The target is the molybdopterin synthase sulfur carrier subunit from an unclassified Chloroflexota bacterium.

Target sequence: MNIEIAIPPFLQPLTGNVKQLSVSGGTVSACLDDLVKRYPGLKERLFGRDGQLPKGINVFINGKNVYPDGLSGPVHVGDKIHISYVVLGG

Starting minibinder sequence: SMVELLKRLLSEVIKYFGEGKEKELYEVIEEGERRVFQFVEEMPEDRLLFRLFLYFHRAWMAMGLKKDYSYYVRKVIELLQKVIEAN

In silico complex, binder last:
Amino acid sequence: MNIEIAIPPFLQPLTGNVKQLSVSGGTVSACLDDLVKRYPGLKERLFGRDGQLPKGINVFINGKNVYPDGLSGPVHVGDKIHISYVVLGG
Amino acid sequence: SMVELLKRLLSEVIKYFGEGKEKELYEVIEEGERRVFQFVEEMPEDRLLFRLFLYFHRAWMAMGLKKDYSYYVRKVIELLQKVIEAN
């Protein structure tokens, strides 16, 4: 079994309308690197030019936000990752 | 036009939410997030439109995480009505 990542609708034009795909890696960072390698257009949306998640982007594993560890958070086979856009204070 | 799109989305969200047609509702929510975000990019200073996008996205998240999405869908309906009235 692989790790599944759900692509939010506003980013799906950058994945050729793929809504969900299998990725590999032992950490959130490794899974996102795999995703971006396949879909380079996502890199600036997810990491900006400085290589860090923009303030408005969060990552969830099985419905749980991965803060405070962020990109170094562990993932396991069968986990589902959601990429979310949230606005602080909203 | 944007207003004609938003009126269709409003009608479909109300219908599928009210009928409990979760698969059809999910598809309309996905389209709403995608299409409204395109307008947000064209009009980045429109706070009401950005708020509409956010609630489409929050509804999408709640549905995908299999959590209670009713509050977010009701906010989508409210904000659709407000954006339509403002234009």
């Amino acid at each position: 079994m692989n790790i599944e990542i759900a692509i939010p609708p506003f980013l799906q034009p950058l994945t050729g309308n793929v809504k969900q795909l299998s990725v590999s890696g032992g950490t959130v960072s490794a899974c996102l690197d795999d995703l971006v390698k396949r879909y380079p257009g996502l890199k600036e949306r997810l990491f900006g030019r400085d290589g860090q998640l923009p303030k408005g982007i969060n990552v969830f594993i099985n419905g749980k936000n991965v803060y405070p560890d962020g990109l170094s958070g562990p993932v396991h086979v069968g986990d589902k990752i959601h990429i979310s856009y949230v606005v602080l204070g909203g | 036009s944007m207003v004609e799109l938003l009126k269709r989305l409003l009608s479909e969200v109300i219908k599928y939410f009210g009928e409990g047609k979760e698969k059809e509702l999910y598809e309309v929510i996905e389209e709403g997030e995608r299409r409204v975000f395109q307008f947000v990019e064209e009009m980045p200073e429109d706070r009401l439109l950005f708020r509409l996008f956010l609630y489409f996205h929050r509804a999408w998240m709640a549905m995908g995480l299999k959590k209670d999405y009713s509050y977010y869908v009701r906010k989508v309906i409210e904000l659709l009505q407000k954006v339509i009235e403002a234009n």

However plausible they look, all structures and binding effects here are computed predictions, not measurements.

## Design 1

Does editing the binder's Glu33 to Phe weaken its interaction with the target?

Prediction: Yes, it weakens the interaction, so the starting design remains the reference. Glu33, in helix 2, rests against the target's Pro9 and Phe10 and hydrogen-bonds to the Phe10 backbone. Phe keeps the packing but cannot make that bond. The binder also shifts, and its His57 loses a hydrogen bond to the backbone of target Tyr85.

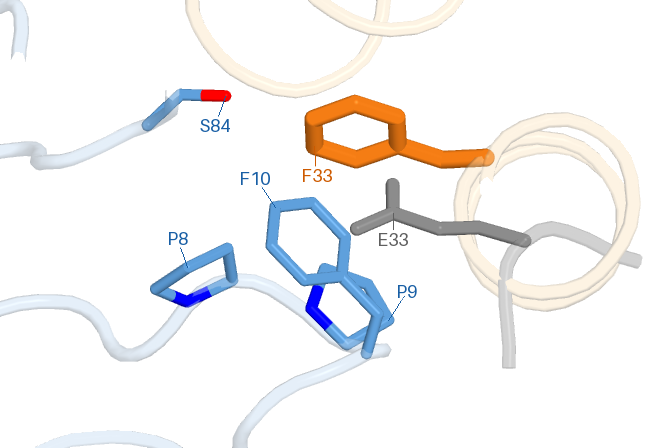
Glu33 to Phe near target Pro9 and Phe10, with the old side chain gray, the new one orange and target residues blue. These views use one predicted model apiece and draw its polar contacts as dashes; the discussion ignores those that don't recur across predictions.

## Design 2

Would a variant with Glu33 to Met and Leu54 to Ile hurt the binder's grip?

Prediction: Yes, it would weaken binding greatly. Met33 lies against target Pro8, Pro9 and Phe10 without the backbone hydrogen bond. In helix 3, Ile54 trades target Val87 for Val86, while the binder's Arg58 gains a bond to the Val87 backbone. The missing Glu33 bond may matter, but the edits' effects cannot be separated.

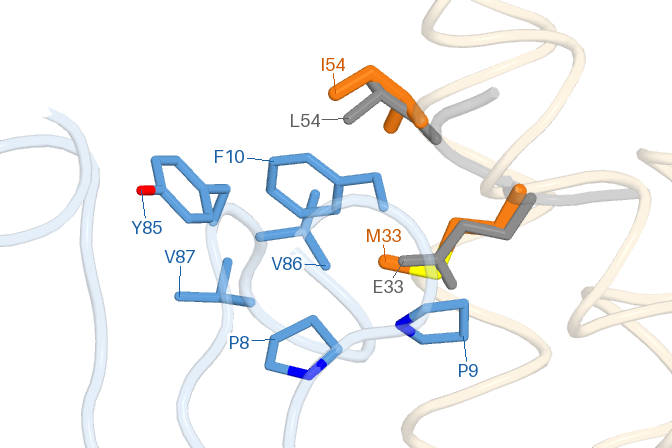
Glu33 to Met and Leu54 to Ile, with target Pro9, Phe10, Val86 and Val87.

## Design 3

What does Phe53 to Lys do to binding?

Prediction: It weakens binding sharply, leaving no reliable placement on the target. The binder's Phe53, in helix 3, packs against target Phe10. Lys probably fails by putting a charge where aromatic rings meet.

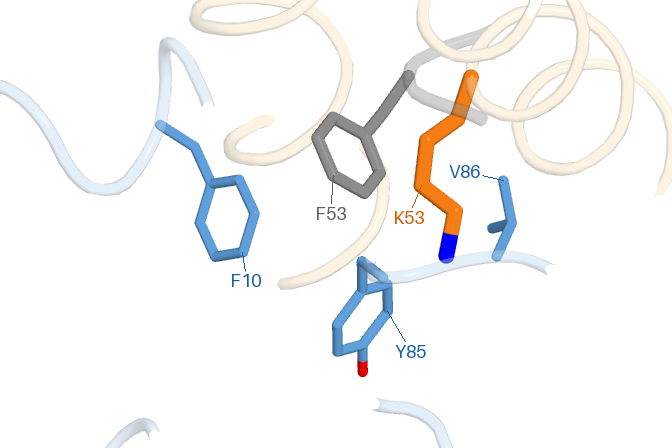
Phe53 to Lys, with target Phe10, Tyr85 and Val86.

## Design 4

Do Glu33 to Gly and Arg58 to Phe weaken the interaction?

Prediction: Yes, severely. Gly33 loses the backbone bond and only grazes target Pro9 and Phe10. Arg58 has no consistent target contact, and Phe there just brushes target Tyr85. Stripping away the Glu33 side chain is the likelier cause, though neither edit is isolated.

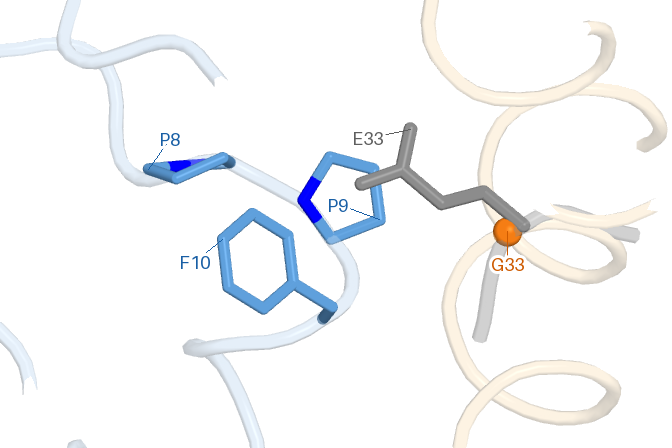
Glu33 to Gly, with target Pro8, Pro9 and Phe10.

## Design 5

Would the Glu30 to Arg variant hurt the binder's grip?

Prediction: Yes, it would weaken binding. Glu30, in helix 2, packs on target Pro9 and forms a salt bridge with target Lys19. Arg keeps the packing and hydrogen-bonds to target Gln12, but it brings a positive charge close to Lys19. Repulsion in place of attraction seems to outweigh the new bond.

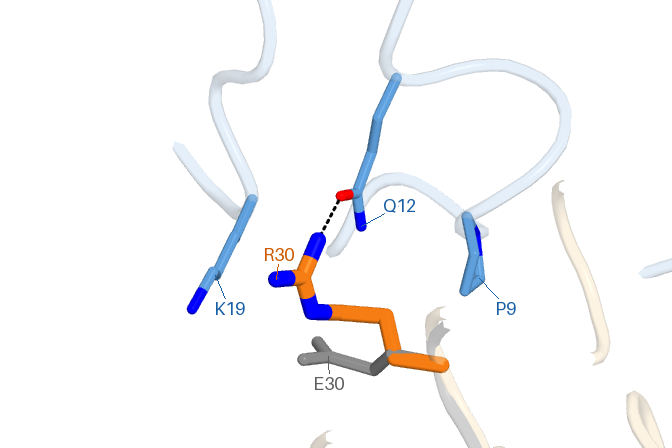
Glu30 to Arg, with target Pro9, Gln12 and Lys19.

## Design 6

What do Glu30 to Asp and Glu33 to Ser do to binding?

Prediction: They weaken it greatly, and the complex has no dependable arrangement. Both side chains stay polar but shorten. Asp30 may fall short of target Lys19, or Ser33 of the target's Phe10 backbone, so reach may matter as well as polarity.

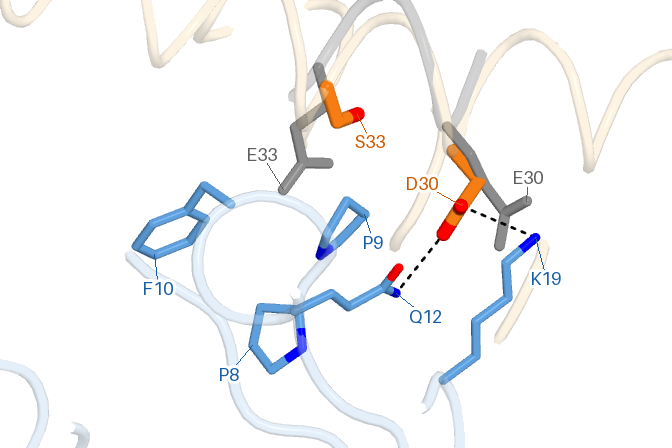
Glu30 to Asp and Glu33 to Ser, with target Pro9, Phe10 and Lys19.

## Design 7

Do Leu54 to Ala and Met61 to Lys weaken the interaction?

Prediction: Yes, they weaken it. These helix 3 positions keep their target partners, Val87 for Ala54 and Phe60 and Ser84 for Lys61, so the contacts do not explain the loss. Ala's smaller surface or Lys's charge beside an aromatic ring could contribute.

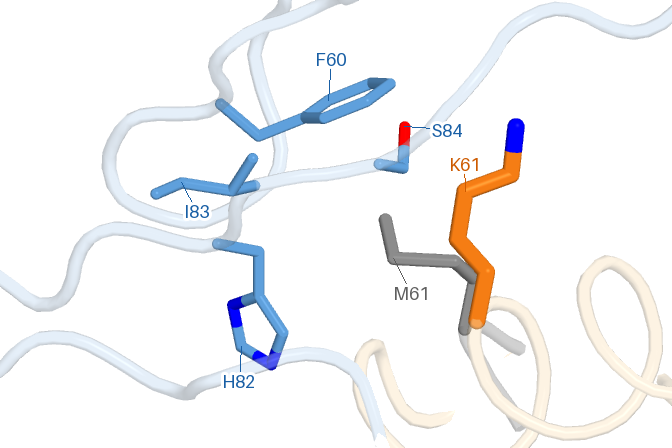
Met61 to Lys, with target Phe60, His82 and Ser84.

## Design 8

Would the Phe37 to Leu variant hurt the binder's grip?

Prediction: Yes, it would weaken binding considerably. Phe37, in helix 2, spans target Phe10 and Arg45, whereas Leu reaches only Phe10. A broad aromatic face can pack against arginine as well as another ring, which suggests that hydrophobicity alone is not enough here.

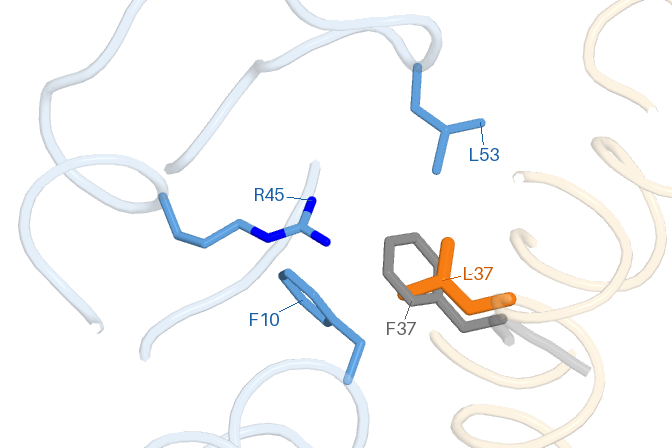
Phe37 to Leu, with target Phe10 and Arg45.

## Design 9

What do Glu33 to Lys and Arg58 to Glu do to binding?

Prediction: They weaken it drastically, and the binder's position becomes uncertain. Both edits reverse a charge. Lys cannot accept a hydrogen bond from the target's Phe10 backbone as Glu can, making position 33 the stronger suspect.

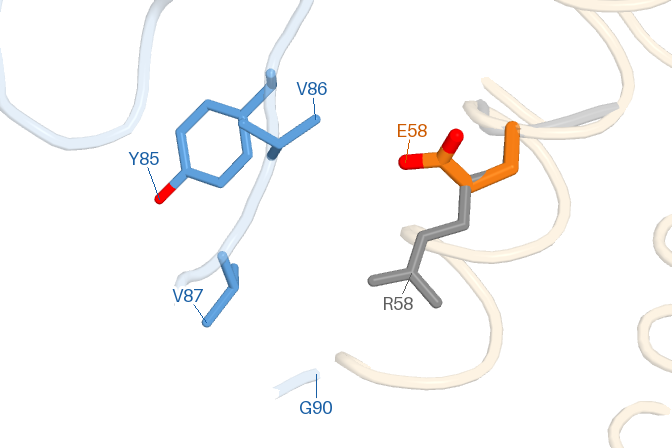
Arg58 to Glu, laid onto the earlier design's pose, with target Tyr85, Val86 and Val87.

## Design 10

Does Arg58 to Gln weaken the interaction?

Prediction: No, the interaction is essentially unaffected, and the starting design stays the reference. Gln58 only skims target Val86 and Val87. Since Arg58 has no lasting target contact, there is apparently little to lose.

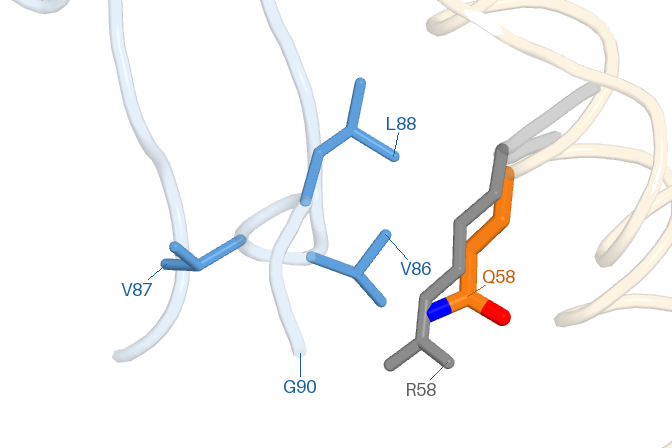
Arg58 to Gln, with target Val86, Val87 and Leu88.

## Design 11

Would a variant with Glu33 to Lys and Glu41 to Asp hurt the binder's grip?

Prediction: Yes, it would weaken binding greatly, with no trustworthy pose. Glu41, in helix 2, forms a salt bridge with target Arg45, which the shorter Asp might strain. With Lys33 also present, the cost of that shortening is unknown.

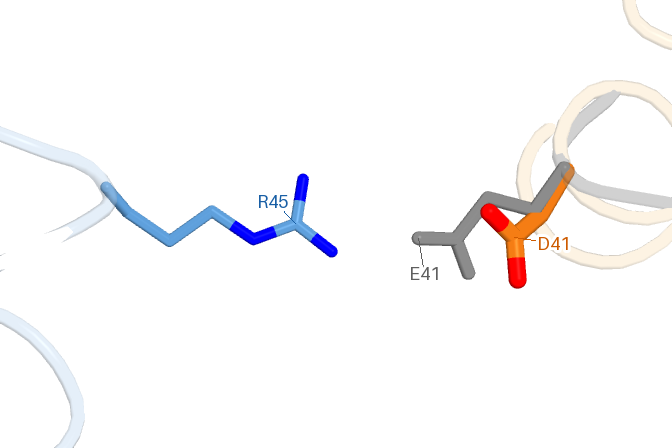
Glu41 to Asp, laid onto the earlier design's pose, with target Arg45.

## Design 12

What does Trp60 to Tyr do to binding?

Prediction: It strengthens binding, and this design becomes the reference. The binder's Trp60, in helix 3, packs against target Ile7, Pro8 and Pro9, while Tyr keeps only the prolines. The binder's Glu30 stops packing on target Lys19 but retains their salt bridge. These losses do not explain the gain, though the smaller ring may sit more comfortably against the prolines.

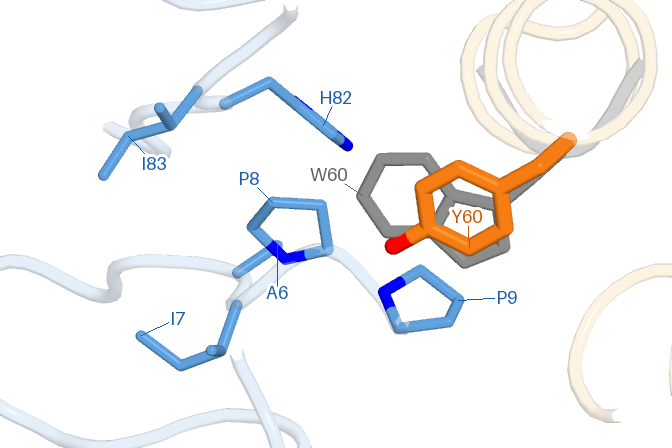
Trp60 to Tyr, with target Ile7, Pro8 and Pro9.

## Design 13

Do Glu30 to Lys and Lys67 to Arg weaken the interaction?

Prediction: Yes, severely. Lys30 still meets target Pro9 but replaces the salt bridge with a like charge beside target Lys19. Loop position 67 hardly touches target Gly63 with either side chain. The reversal at 30 is the probable cause, echoing Design 5.

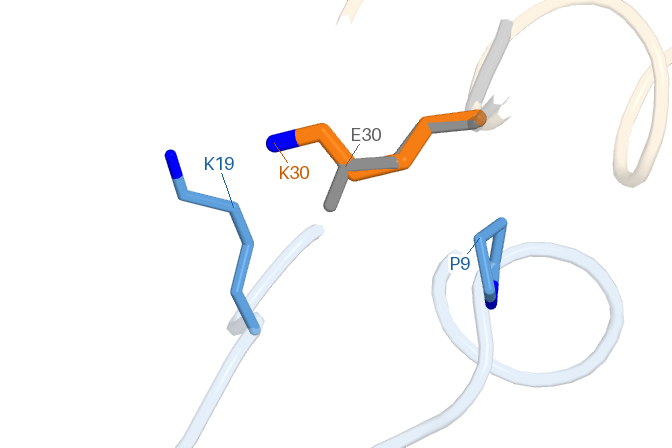
Glu30 to Lys, with target Pro9 and Lys19.

## Design 14

Would the Glu33 to Lys variant hurt the binder's grip?

Prediction: Yes, it would weaken binding drastically, and no convincing pose emerges. This edit alone could therefore account for Designs 9 and 11. Every replacement tried at 33 is consistent with a need for Glu's bond to the target's Phe10 backbone.

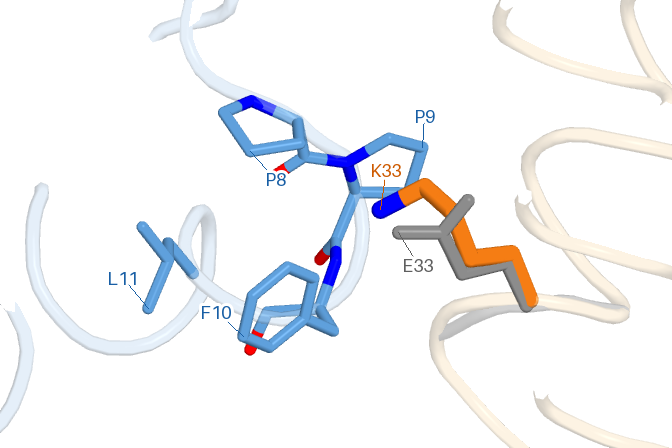
Glu33 to Lys, laid onto the earlier design's pose, with target Pro9, Phe10 and Leu11.

## Design 15

What do Arg34 to Lys and Leu65 to Met do to binding?

Prediction: They weaken it. Lys34, in helix 2, keeps Arg's packing on target Pro9 and Pro13 and adds hydrogen bonds to target Gln12 and Asn17. Met65, in helix 3, adds target Gly63 to Leu's partners, Phe60 and His82. However, the binder's Leu54, Tyr60 and Met61 lose target Tyr85, Pro8 and Phe60, respectively, which may offset those gains.

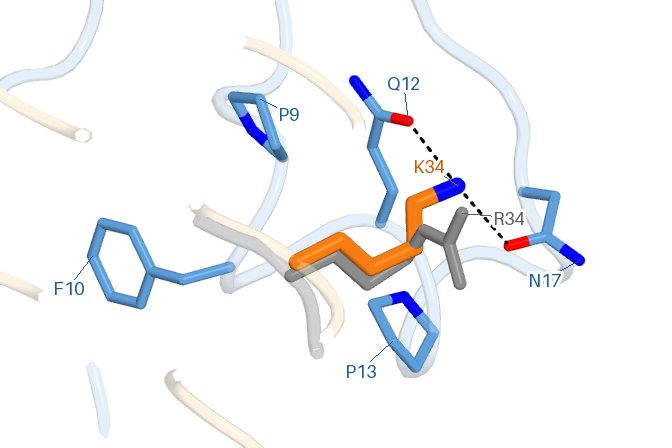
Arg34 to Lys, with target Pro9, Gln12, Pro13 and Asn17.

## Design 16

Does Leu65 to Pro weaken the interaction?

Prediction: No, the interaction is essentially unaffected, and Design 12 remains the reference. Pro gives up target Phe60 and His82, and the binder's Leu54 and Met61 lose target Tyr85 and Phe60, respectively. A new hydrogen bond from binder His57 to target Ser84 may compensate, or Leu65 may simply contribute little.

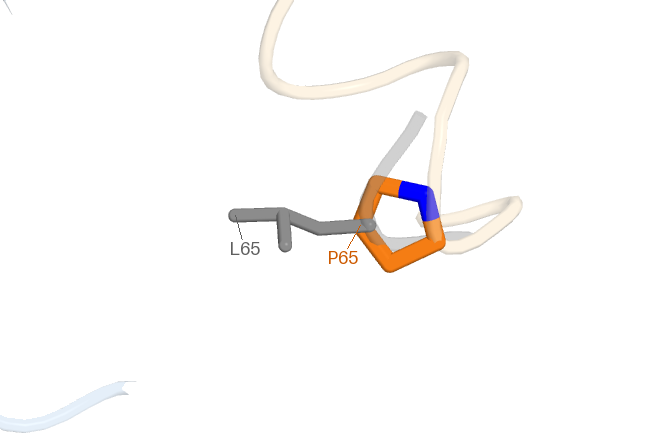
Leu65 to Pro, with the old binder laid onto the new pose and no target residue near enough to draw.

## Design 17

Would a variant with Glu30 to Lys and Leu65 to Glu hurt the binder's grip?

Prediction: Yes, it would weaken binding greatly, leaving the binder without a settled position. Lys30 again removes the acidic partner of target Lys19. Glu65 might also be unwelcome beside target Phe60, but its share cannot be determined.

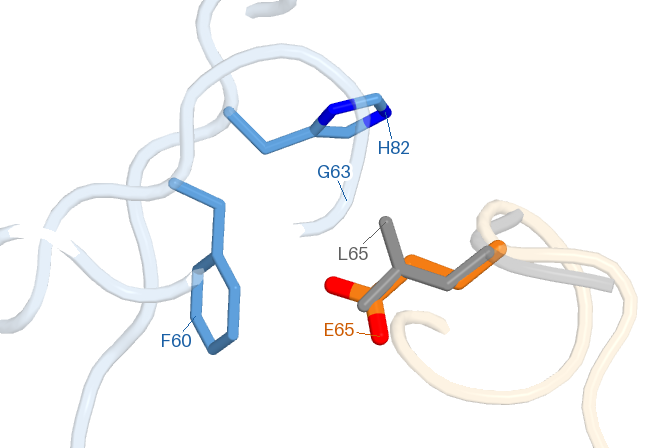
Leu65 to Glu, laid onto the earlier design's pose, with target Phe60, Gly63 and His82.

## Design 18

What do Gly64 to Gln and Leu65 to Phe do to binding?

Prediction: They strengthen it, and this design becomes the reference. Gly64, near the end of helix 3, scarcely reaches target His82, whereas Gln packs against it and hydrogen-bonds to it. Phe65 covers target Phe60, Gly63 and His82. The changes around binder Leu54, His57 and Met61 match those in the neutral Design 16, so the gain probably comes from the new side chains, though neither can be credited alone.

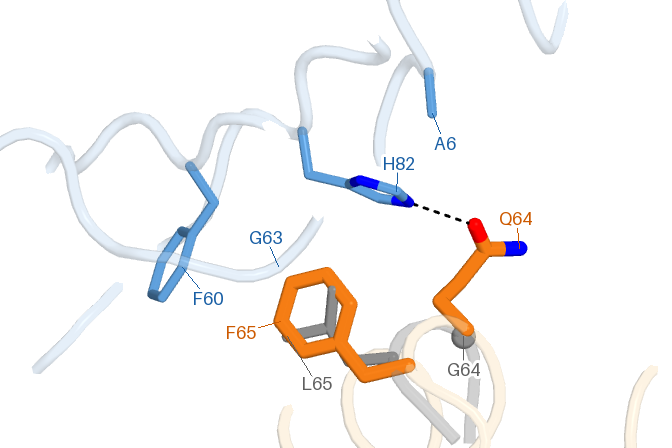
Gly64 to Gln and Leu65 to Phe, with target Phe60, Gly63 and His82.

## Design 19

Do Phe53 to Val and Gln64 to Arg weaken the interaction?

Prediction: Yes, severely. In the reference, Phe53 packs on target Phe10 and Tyr85, and Val holds neither. Arg64 still lies against target His82 but lacks the hydrogen bond. The binder's Glu33 and His57 also stop packing on target Phe10. Either edit may contribute, but together with Design 3 this suggests that position 53 needs a large nonpolar side chain.

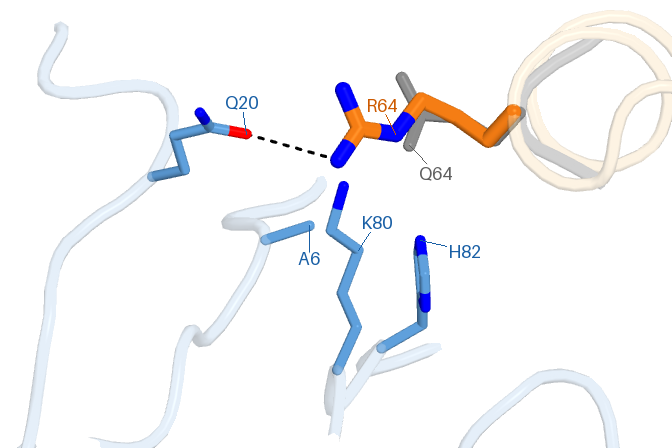
Gln64 to Arg, with target Ala6, Lys80 and His82.

## What the target wants

Design 18 is the best overall. It carries Trp60 to Tyr, Gly64 to Gln and Leu65 to Phe, and is predicted to bind far better than the start, with a confidently modelled interface.

Final sequence: SMVELLKRLLSEVIKYFGEGKEKELYEVIEEGERRVFQFVEEMPEDRLLFRLFLYFHRAYMAMQFKKDYSYYVRKVIELLQKVIEAN

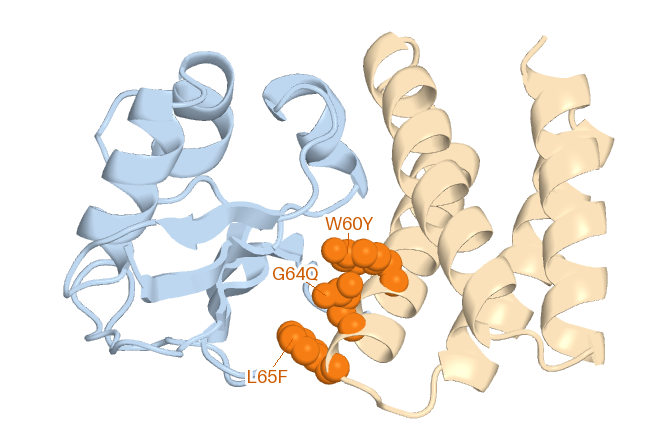
The final complex, with the target pale blue, the binder pale orange and side chains that differ from the start as orange spheres.

The predictions favor a binder that surrounds the target's Pro8, Pro9 and Phe10. That means Glu33 bonding to the Phe10 backbone, Phe37 and Phe53 against its ring, and Tyr60 on the prolines. Binder Glu30 is best kept opposite target Lys19. The binder's Glu41 pairs with target Arg45 and its Arg34 packs on target Pro9 and Pro13, though neither is tested alone.

Along the target's strands, the predictions favor binder Gln64 and Phe65 together around target His82. The binder's His57 bonds to target Ser84 and the Tyr85 backbone, while its Phe50, Leu54 and Met61 supply nonpolar packing nearby. Binder position 58 tolerates Gln, and 65 tolerates Pro, without predicted gain.

The modelled results argue against positive charge at binder positions 30, 33 and 53, against giving up Glu33's hydrogen bond for extra packing, and against shrinking the aromatic side chains at 37 and 53.